# Binding a strand edge on the ArfA BON domain

The site on the BON domain of ArfA, a peptidoglycan-binding protein from Mycobacterium tuberculosis, posed a mixed chemical problem. A binder had to satisfy the backbone of an exposed strand, cover the hydrophobic surface beside it and accommodate charged residues at one end. All structures and outcomes here were computed, and none was measured.

Target sequence: DPVVRSLDFSSAEPVFTASVPIPDFGLKVERDTVTLTGTAPSSEHKDAVKRAATSTWPDMKIVNNIEVTG

Starting 81-residue minibinder: SDIEVEITVSSNGILVMVVTISKNFTVALALKILKDLVRAFRKVVKEYRKQGKLTKKLEKKFEKEVKKILKKYRKEIKKAQ

Backbone model:
Amino acid sequence: DPVVRSLDFSSAEPVFTASVPIPDFGLKVERDTVTLTGTAPSSEHKDAVKRAATSTWPDMKIVNNIEVTG
Amino acid sequence: SDIEVEITVSSNGILVMVVTISKNFTVALALKILKDLVRAFRKVVKEYRKQGKLTKKLEKKFEKEVKKILKKYRKEIKKAQ
């Protein structure tokens, strides 16, 4: 039973991000820019991934190139 | 081939890393792995700037760090299937 008790990932969105796989997820790093790639089922999911990446790399610029399907 | 990591030098002489995860990982697991990979890459960028080029020795050093990182997450990667 995956996610409600595992908020120990310690972001406001661990249930949301932990339970949603993103096919072909990846990134490109150049200088201090991280460009996110992949697909997401909604713009809410795409935005949540950018927020998680921003928390992960607060000193880098996050460009969100994830495509929304559906 | 679940996770592909490549470093290259752009036409502007900037070292670039591209990571593609072909397995259906949760975002949480993907970010743990990517965080370690970005950290290893930034160390390589520092050495690249000192040497002025991407030597074979530096490529091998990075490759060894990538293998170590992926081995660290081996059980979690297997479970994601």

The binder's second strand paired with target Phe25, Leu27 and Val29, while its first helix lay against a patch including target Phe25, Ala52 and Trp57. Each design was made from, and compared with, the best so far, called the template. Residues belong to the binder unless marked as the target's.

## 1. I21M+F25I+T26M

Ile21 paired with the backbone of target Phe25, while the binder's own Phe25 and Thr26 grazed the loop around target Pro21. With these substitutions, the complex was predicted to form less readily. Met21 kept the pairing and Met26 reached target Ala18, Ser19 and Pro21, but Val19 lost its packing against target Leu27. The new loop contacts may have come at the strand's expense.

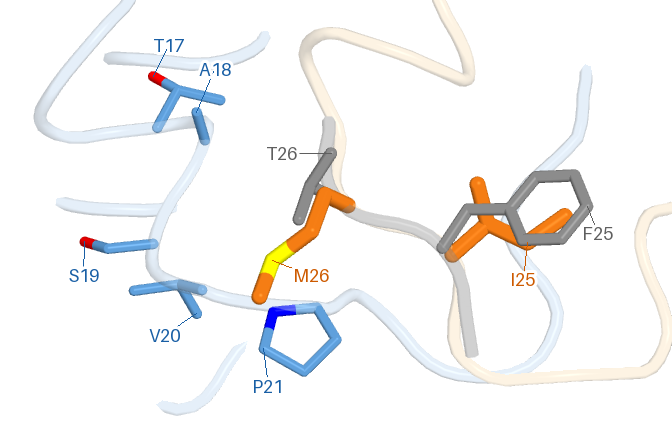
T26M and F25I near target Ala18, Ser19 and Pro21, with old side chains gray, new ones orange and target residues blue. Dashes in these pictures mark polar contacts in a single prediction; the text counts only contacts that most of the models share.

## 2. V16F+M17F+V38I

Val16 lay against target Lys28 and Glu30, Met17 paired with target Val29, and helical Val38 touched target Leu27 and Trp57. The computed verdict was that binding weakened greatly. No reliable pose emerged, so crowding by three larger side chains was only a possible explanation.

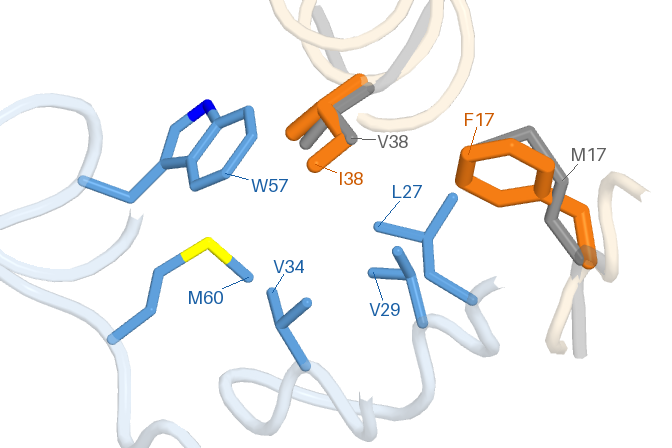
V38I and M17F near target Leu27, Val29 and Trp57.

## 3. N24E+A28F+L31S+R42Y

Asn24 touched target Pro21, and Ala28 target Ala18. Leu31 covered the hydrophobic patch, and Arg42 formed salt bridges with target Asp32 and Asp59. This variant was predicted to bind far worse. It could not be placed with confidence, perhaps because the helix had given up both a hydrophobic anchor and a complementary charge.

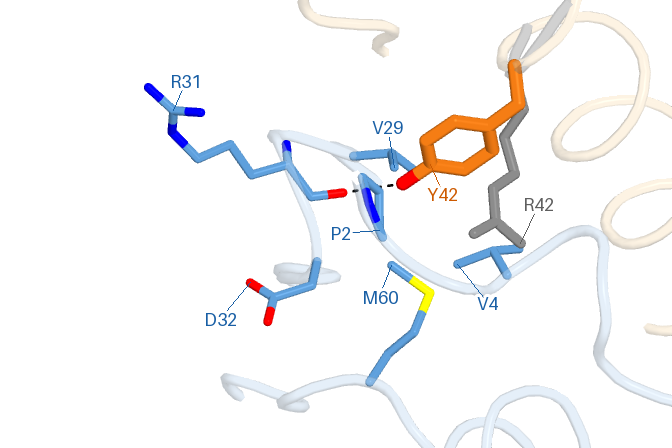
R42Y near target Arg31, Asp32 and Met60, with the old binder overlaid on the new pose.

## 4. V16M+A28V+L31M

Val16 contacted target Lys28 and Glu30, while Ala28 and Leu31 met target Ala18 and the hydrophobic patch, respectively. Modelled affinity worsened sharply. Met31 added target Ala53 and Val28 retained target Ala18, but Met16 lost target Glu30 and Ala30 left target Phe25. The larger residues may have disturbed a close fit.

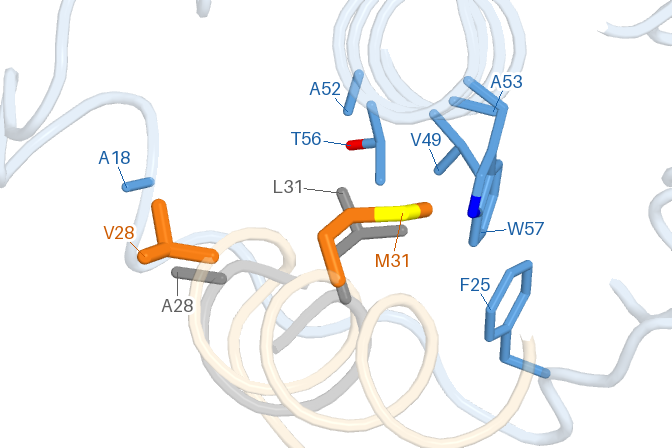
L31M and A28V near target Ala18, Phe25, Ala53 and Trp57.

## 5. I14K+T26L+A28Q+K32L

Ile14 rested on target Glu30 and Arg31, Thr26 and Ala28 lay by target Ala18, and Lys32 had no steady partner. In the prediction, these substitutions made the binder less sticky. Gln28 gained hydrogen bonds to the backbone of target Ser6, Leu7 and Phe16, and both leucines found contacts. However, Lys14 brought positive charge near target Arg31, and repulsion may have outweighed the gains.

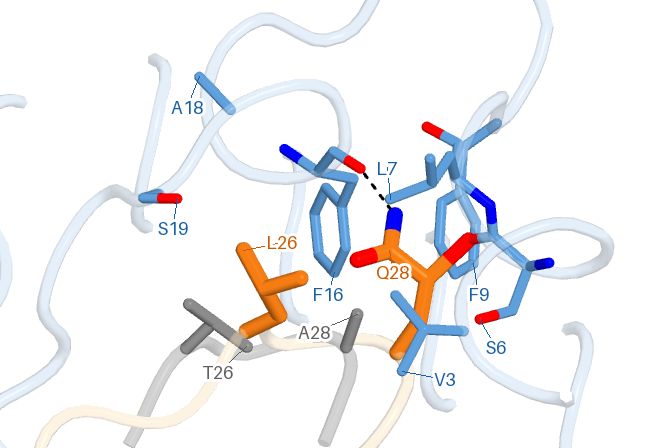
A28Q and T26L near target Ser6, Leu7, Phe16 and Ser19.

## 6. I14Y+I21Y+N24W

Ile14 touched target Glu30 and Arg31, Ile21 paired with target Phe25, and Asn24 met target Pro21. Modelling estimated that binding diminished greatly. The aromatic replacements kept those partners, but packing on target Leu27 and Lys28 receded, and Arg42 lost its salt bridge with target Asp32. Accommodating the rings may have loosened the interface elsewhere.

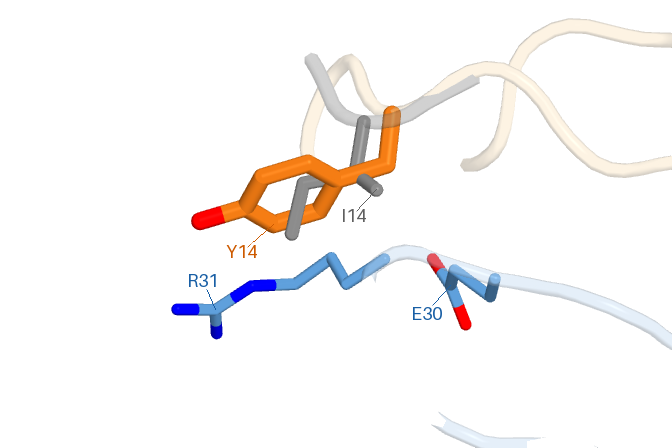
I14Y beside target Glu30 and Arg31.

## 7. I14N+V18T+F25M

Ile14 sat against target Glu30 and Arg31, Val18 touched target Lys28, and binder Phe25 skimmed target Pro21 and Ile22. The complex was predicted to form more readily, and this design became the template. In a shifted pose, Asn14 and Ser10 both hydrogen-bonded to target Glu30, while Thr18 and Met25 made little contact. A neutral amide plausibly suited this charged corner better than a hydrocarbon, though its effect was not isolated.

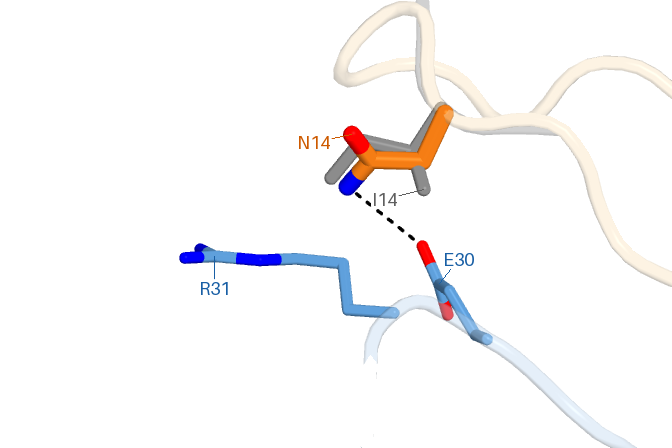
I14N beside target Glu30 and Arg31, with the old binder overlaid on the new pose.

## 8. V5L+K23A+Q81Y

Val5 in the first strand and terminal Gln81 had no lasting contacts, and Lys23 only brushed target Pro23. Binding was expected to stay about the same, and the template was kept. The pose shifted, but the replacements remained peripheral, which probably explained their small effect.

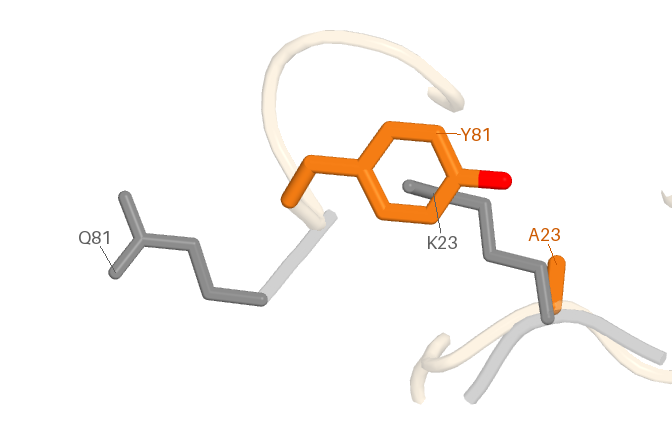
K23A and Q81Y, with the old binder overlaid on the new pose and no target residue close enough to draw.

## 9. D2L+I7L+M25L

Asp2 and Ile7 lacked steady partners, and loop residue Met25 grazed target Pro21. The variant was predicted to bind about equally and was not carried forward. Leu2 reached target Pro14 and Leu25 target Phe16, while Asn14 lost target Arg31. Gains and losses may have cancelled.

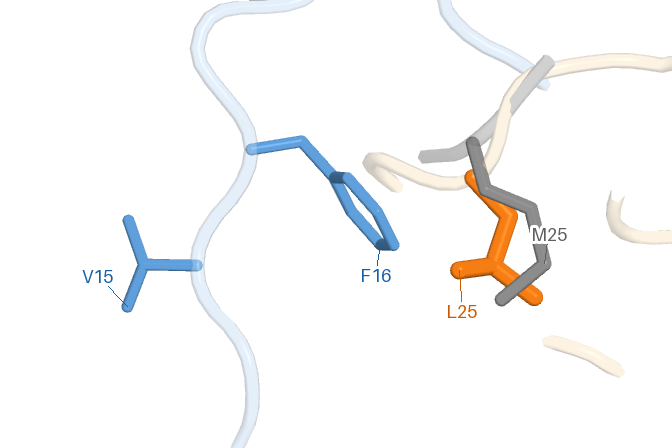
M25L near target Val15 and Phe16.

## 10. V19I+L70V+Q81N

Val19 both paired with and packed against target Leu27, whereas Leu70 in the second helix and Gln81 lay outside the interface. Computed affinity fell steeply. Ile19 kept only the backbone bond, the pose shifted, and Arg42 parted from target Asp32. Either added bulk on the strand or altered packing within the binder could have been responsible.

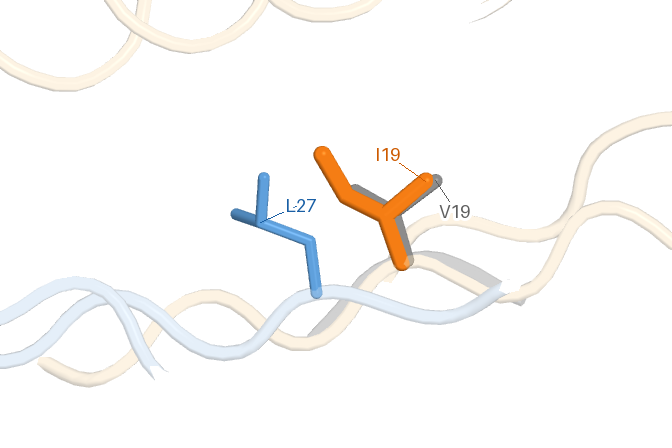
V19I beside target Leu27, with the old binder overlaid on the new pose.

## 11. D2I+M17E+R42M+E59Y

Met17 paired with target Val29, and Arg42 bridged to target Asp32 and Asp59. Asp2 and Glu59 had no steady contacts. The substitutions rendered the modelled binder far less sticky, with no dependable pose. Removing the salt bridges and placing a charge near hydrophobic target Val29 were both plausible causes.

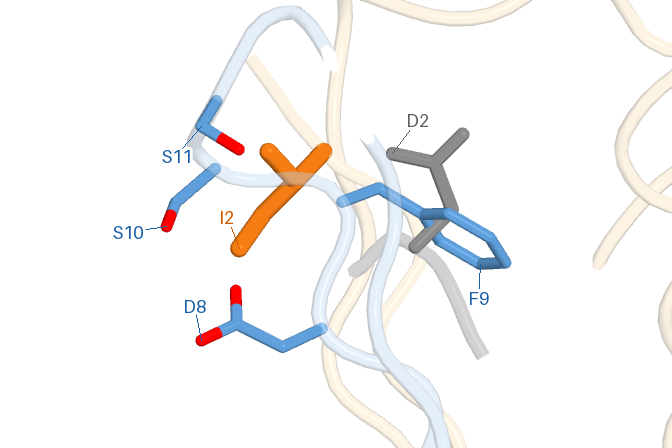
D2I near target Asp8 and Phe9, with the old binder overlaid on the new pose.

## 12. S10N+T20N+V27L+K79A

Ser10 hydrogen-bonded to target Glu30, Thr20 skimmed target Phe25 and Gly26, Val27 scarcely reached target Val49 and Ala52, and Lys79 had no partner. Modelling estimated a slight boost in binding, making this the new template. The pose shifted, Asn10 kept the hydrogen bond, and binder Leu27 settled against target Phe25 and Val49. Its longer side chain may have filled the hydrophobic gap better.

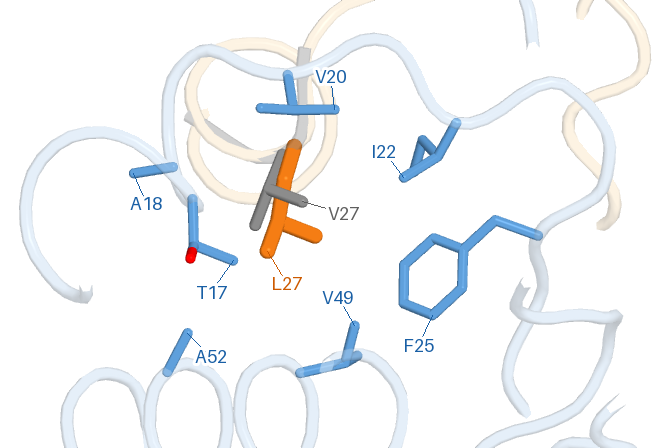
V27L near target Phe25, Val49 and Ala52, with the old binder overlaid on the new pose.

## 13. I3V+K23G+A30N

Ile3 lay outside the interface, Lys23 brushed target Ile22, and helical Ala30 touched target Phe25. The complex was predicted to form about as readily, so the template stayed. Gly23 gained a backbone hydrogen bond with target Pro23, and Asn30 kept alanine's contact. Greater loop flexibility may have offset the new bond.

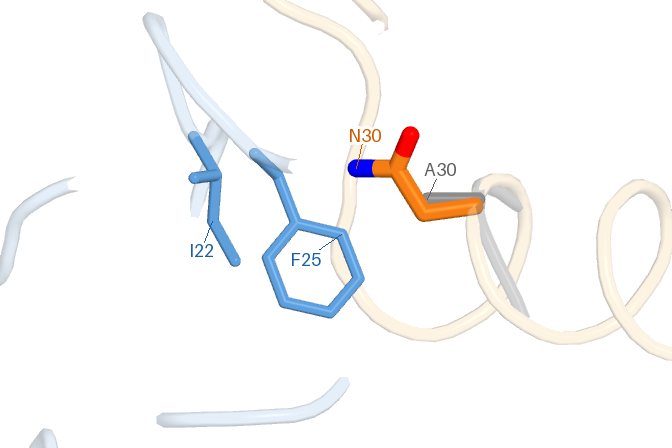
A30N near target Ile22 and Phe25.

## 14. K23V+L27W+A28L

Lys23 grazed target Ile22, binder Leu27 contacted target Phe25 and Val49, and Ala28 now had no steady partner. The computed expectation was weaker binding. Trp27 spread over a surface including target Phe16, Ile22 and His45, and Leu28 also met target Phe16. In the shifted pose, Leu31 lost target Ala52 and Trp57, suggesting that bulk at the helix's start pried it off the patch.

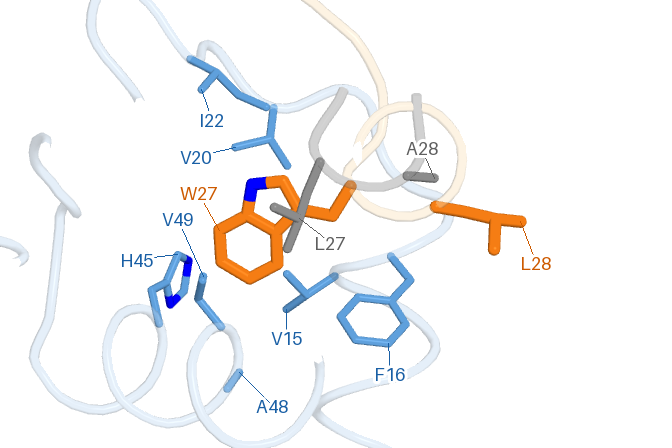
L27W and A28L near target Phe16, Ile22, His45 and Val49.

## 15. A30N+L34G+K71R

Ala30 touched target Phe25, Leu34 covered target Phe25, Leu27 and Trp57, and Lys71 had no steady contact. This variant was predicted to bind better and became the template. Asn30 stayed on target Phe25, Gly34 made little contact, Arg71 found no partner, and Met17 gained packing against target Val29. The contacts did not readily explain the gain. Removing leucine might have eased crowding, but that substitution was never tested alone.

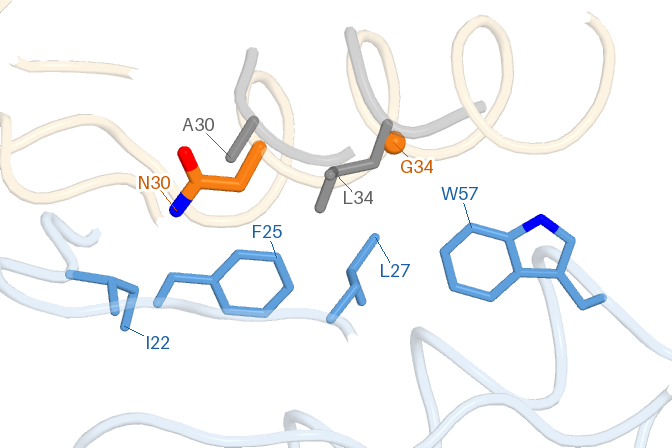
L34G and A30N near target Phe25, Leu27 and Trp57.

## 16. N10S+N20K+M25L+K53R

Asn10 hydrogen-bonded to target Glu30, and Met25 now shared a backbone bond with target Ile22. Asn20 skimmed target Phe25 and Gly26, while Lys53 lacked a partner. Predicted affinity was roughly maintained, and the template was unchanged. The contacts also held, presumably because serine could still donate a hydrogen bond and the backbone bond did not require methionine.

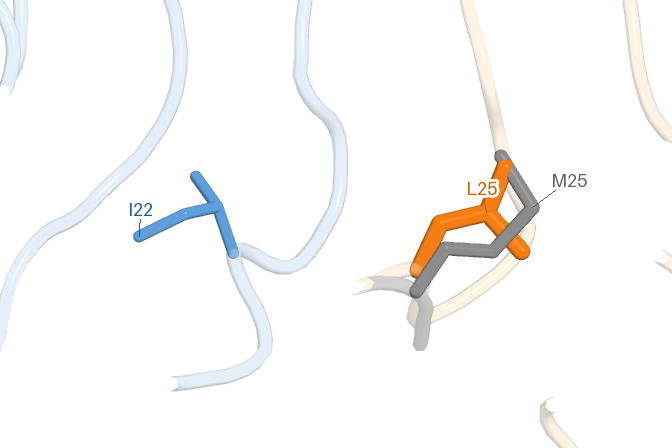
M25L beside target Ile22.

## 17. N14Y+V16Y+V19W+R42Y

Asn14 hydrogen-bonded to target Glu30, Val16 touched target Lys28 and Glu30, Val19 paired with target Leu27, and Arg42 bridged to target Asp32. As modelled, the binder became far less sticky. Trp19 added packing on target Leu27 and Tyr16 kept valine's partners, but Tyr14 lost target Glu30. Tyr42 hydrogen-bonded to target Arg31 and Asp32, yet such contacts apparently could not make up for the lost polar and charged interactions.

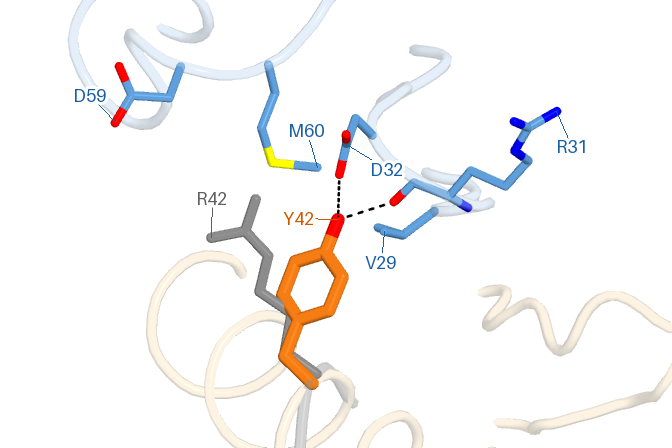
R42Y near target Arg31, Asp32 and Met60.

## 18. N10K+N14H+N30W

Asn10 and Asn14 both hydrogen-bonded to target Glu30, and Asn30 rested on target Phe25. Modelling estimated that binding diminished. Lys10 formed a salt bridge with target Glu30, His14 bonded to target Glu30 and Arg31, and Trp30 extended to target Gly26 and Leu27. Meanwhile, the binder's loop lost contacts with target Ser19, Ile22 and Pro23, which may have cost more than was gained.

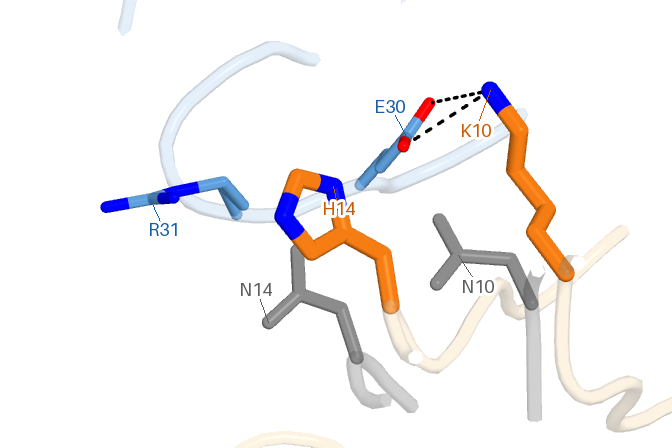
N14H and N10K beside target Glu30 and Arg31.

## What the target wants from a binder

Design 15 was the best overall, combining I14N+V18T+F25M, S10N+T20N+V27L+K79A and A30N+L34G+K71R. It was predicted to bind far better than the starting binder, with a confidently modelled interface.

Final sequence: SDIEVEITVNSNGNLVMTVNISKNMTLALNLKIGKDLVRAFRKVVKEYRKQGKLTKKLEKKFEKEVKKILRKYRKEIKAAQ

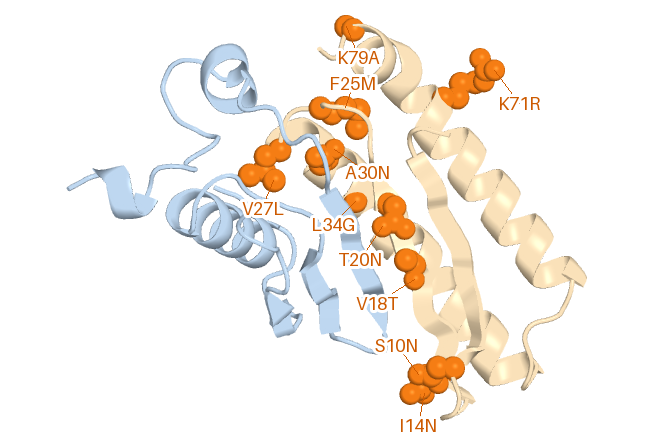
The final complex, with the target pale blue, the binder pale orange and side chains that differ from the start as orange spheres.

The predictions favored a strand whose positions 17, 19 and 21 paired with target Val29, Leu27 and Phe25, followed by backbone bonds from positions 25 and 27 to target Ile22 and Val20. Along that strand, they favored retaining compact Val16 and Val19 and hydrophobic Met17 and Ile21. At the charged end, they preferred small neutral donors for target Glu30: asparagine at 14, and serine or asparagine at 10.

On the helix, the preferred design used Leu27, Leu31, Val38 and Phe41 to cover target Val49, Ala52, Trp57 and Val29, while position 34 needed no side chain. Arg42 supplied the positive charge for target Asp32, and every design that replaced it or broke that salt bridge was predicted to bind far worse.

The predictions disfavored combinations that put aromatic residues on the pairing strand, lysine near target Arg31, anything larger than alanine at 28, or tryptophan at 27 or 30. Added contacts often came with losses elsewhere in the interface. Because substitutions always came in groups, each of these positional preferences remained an inference.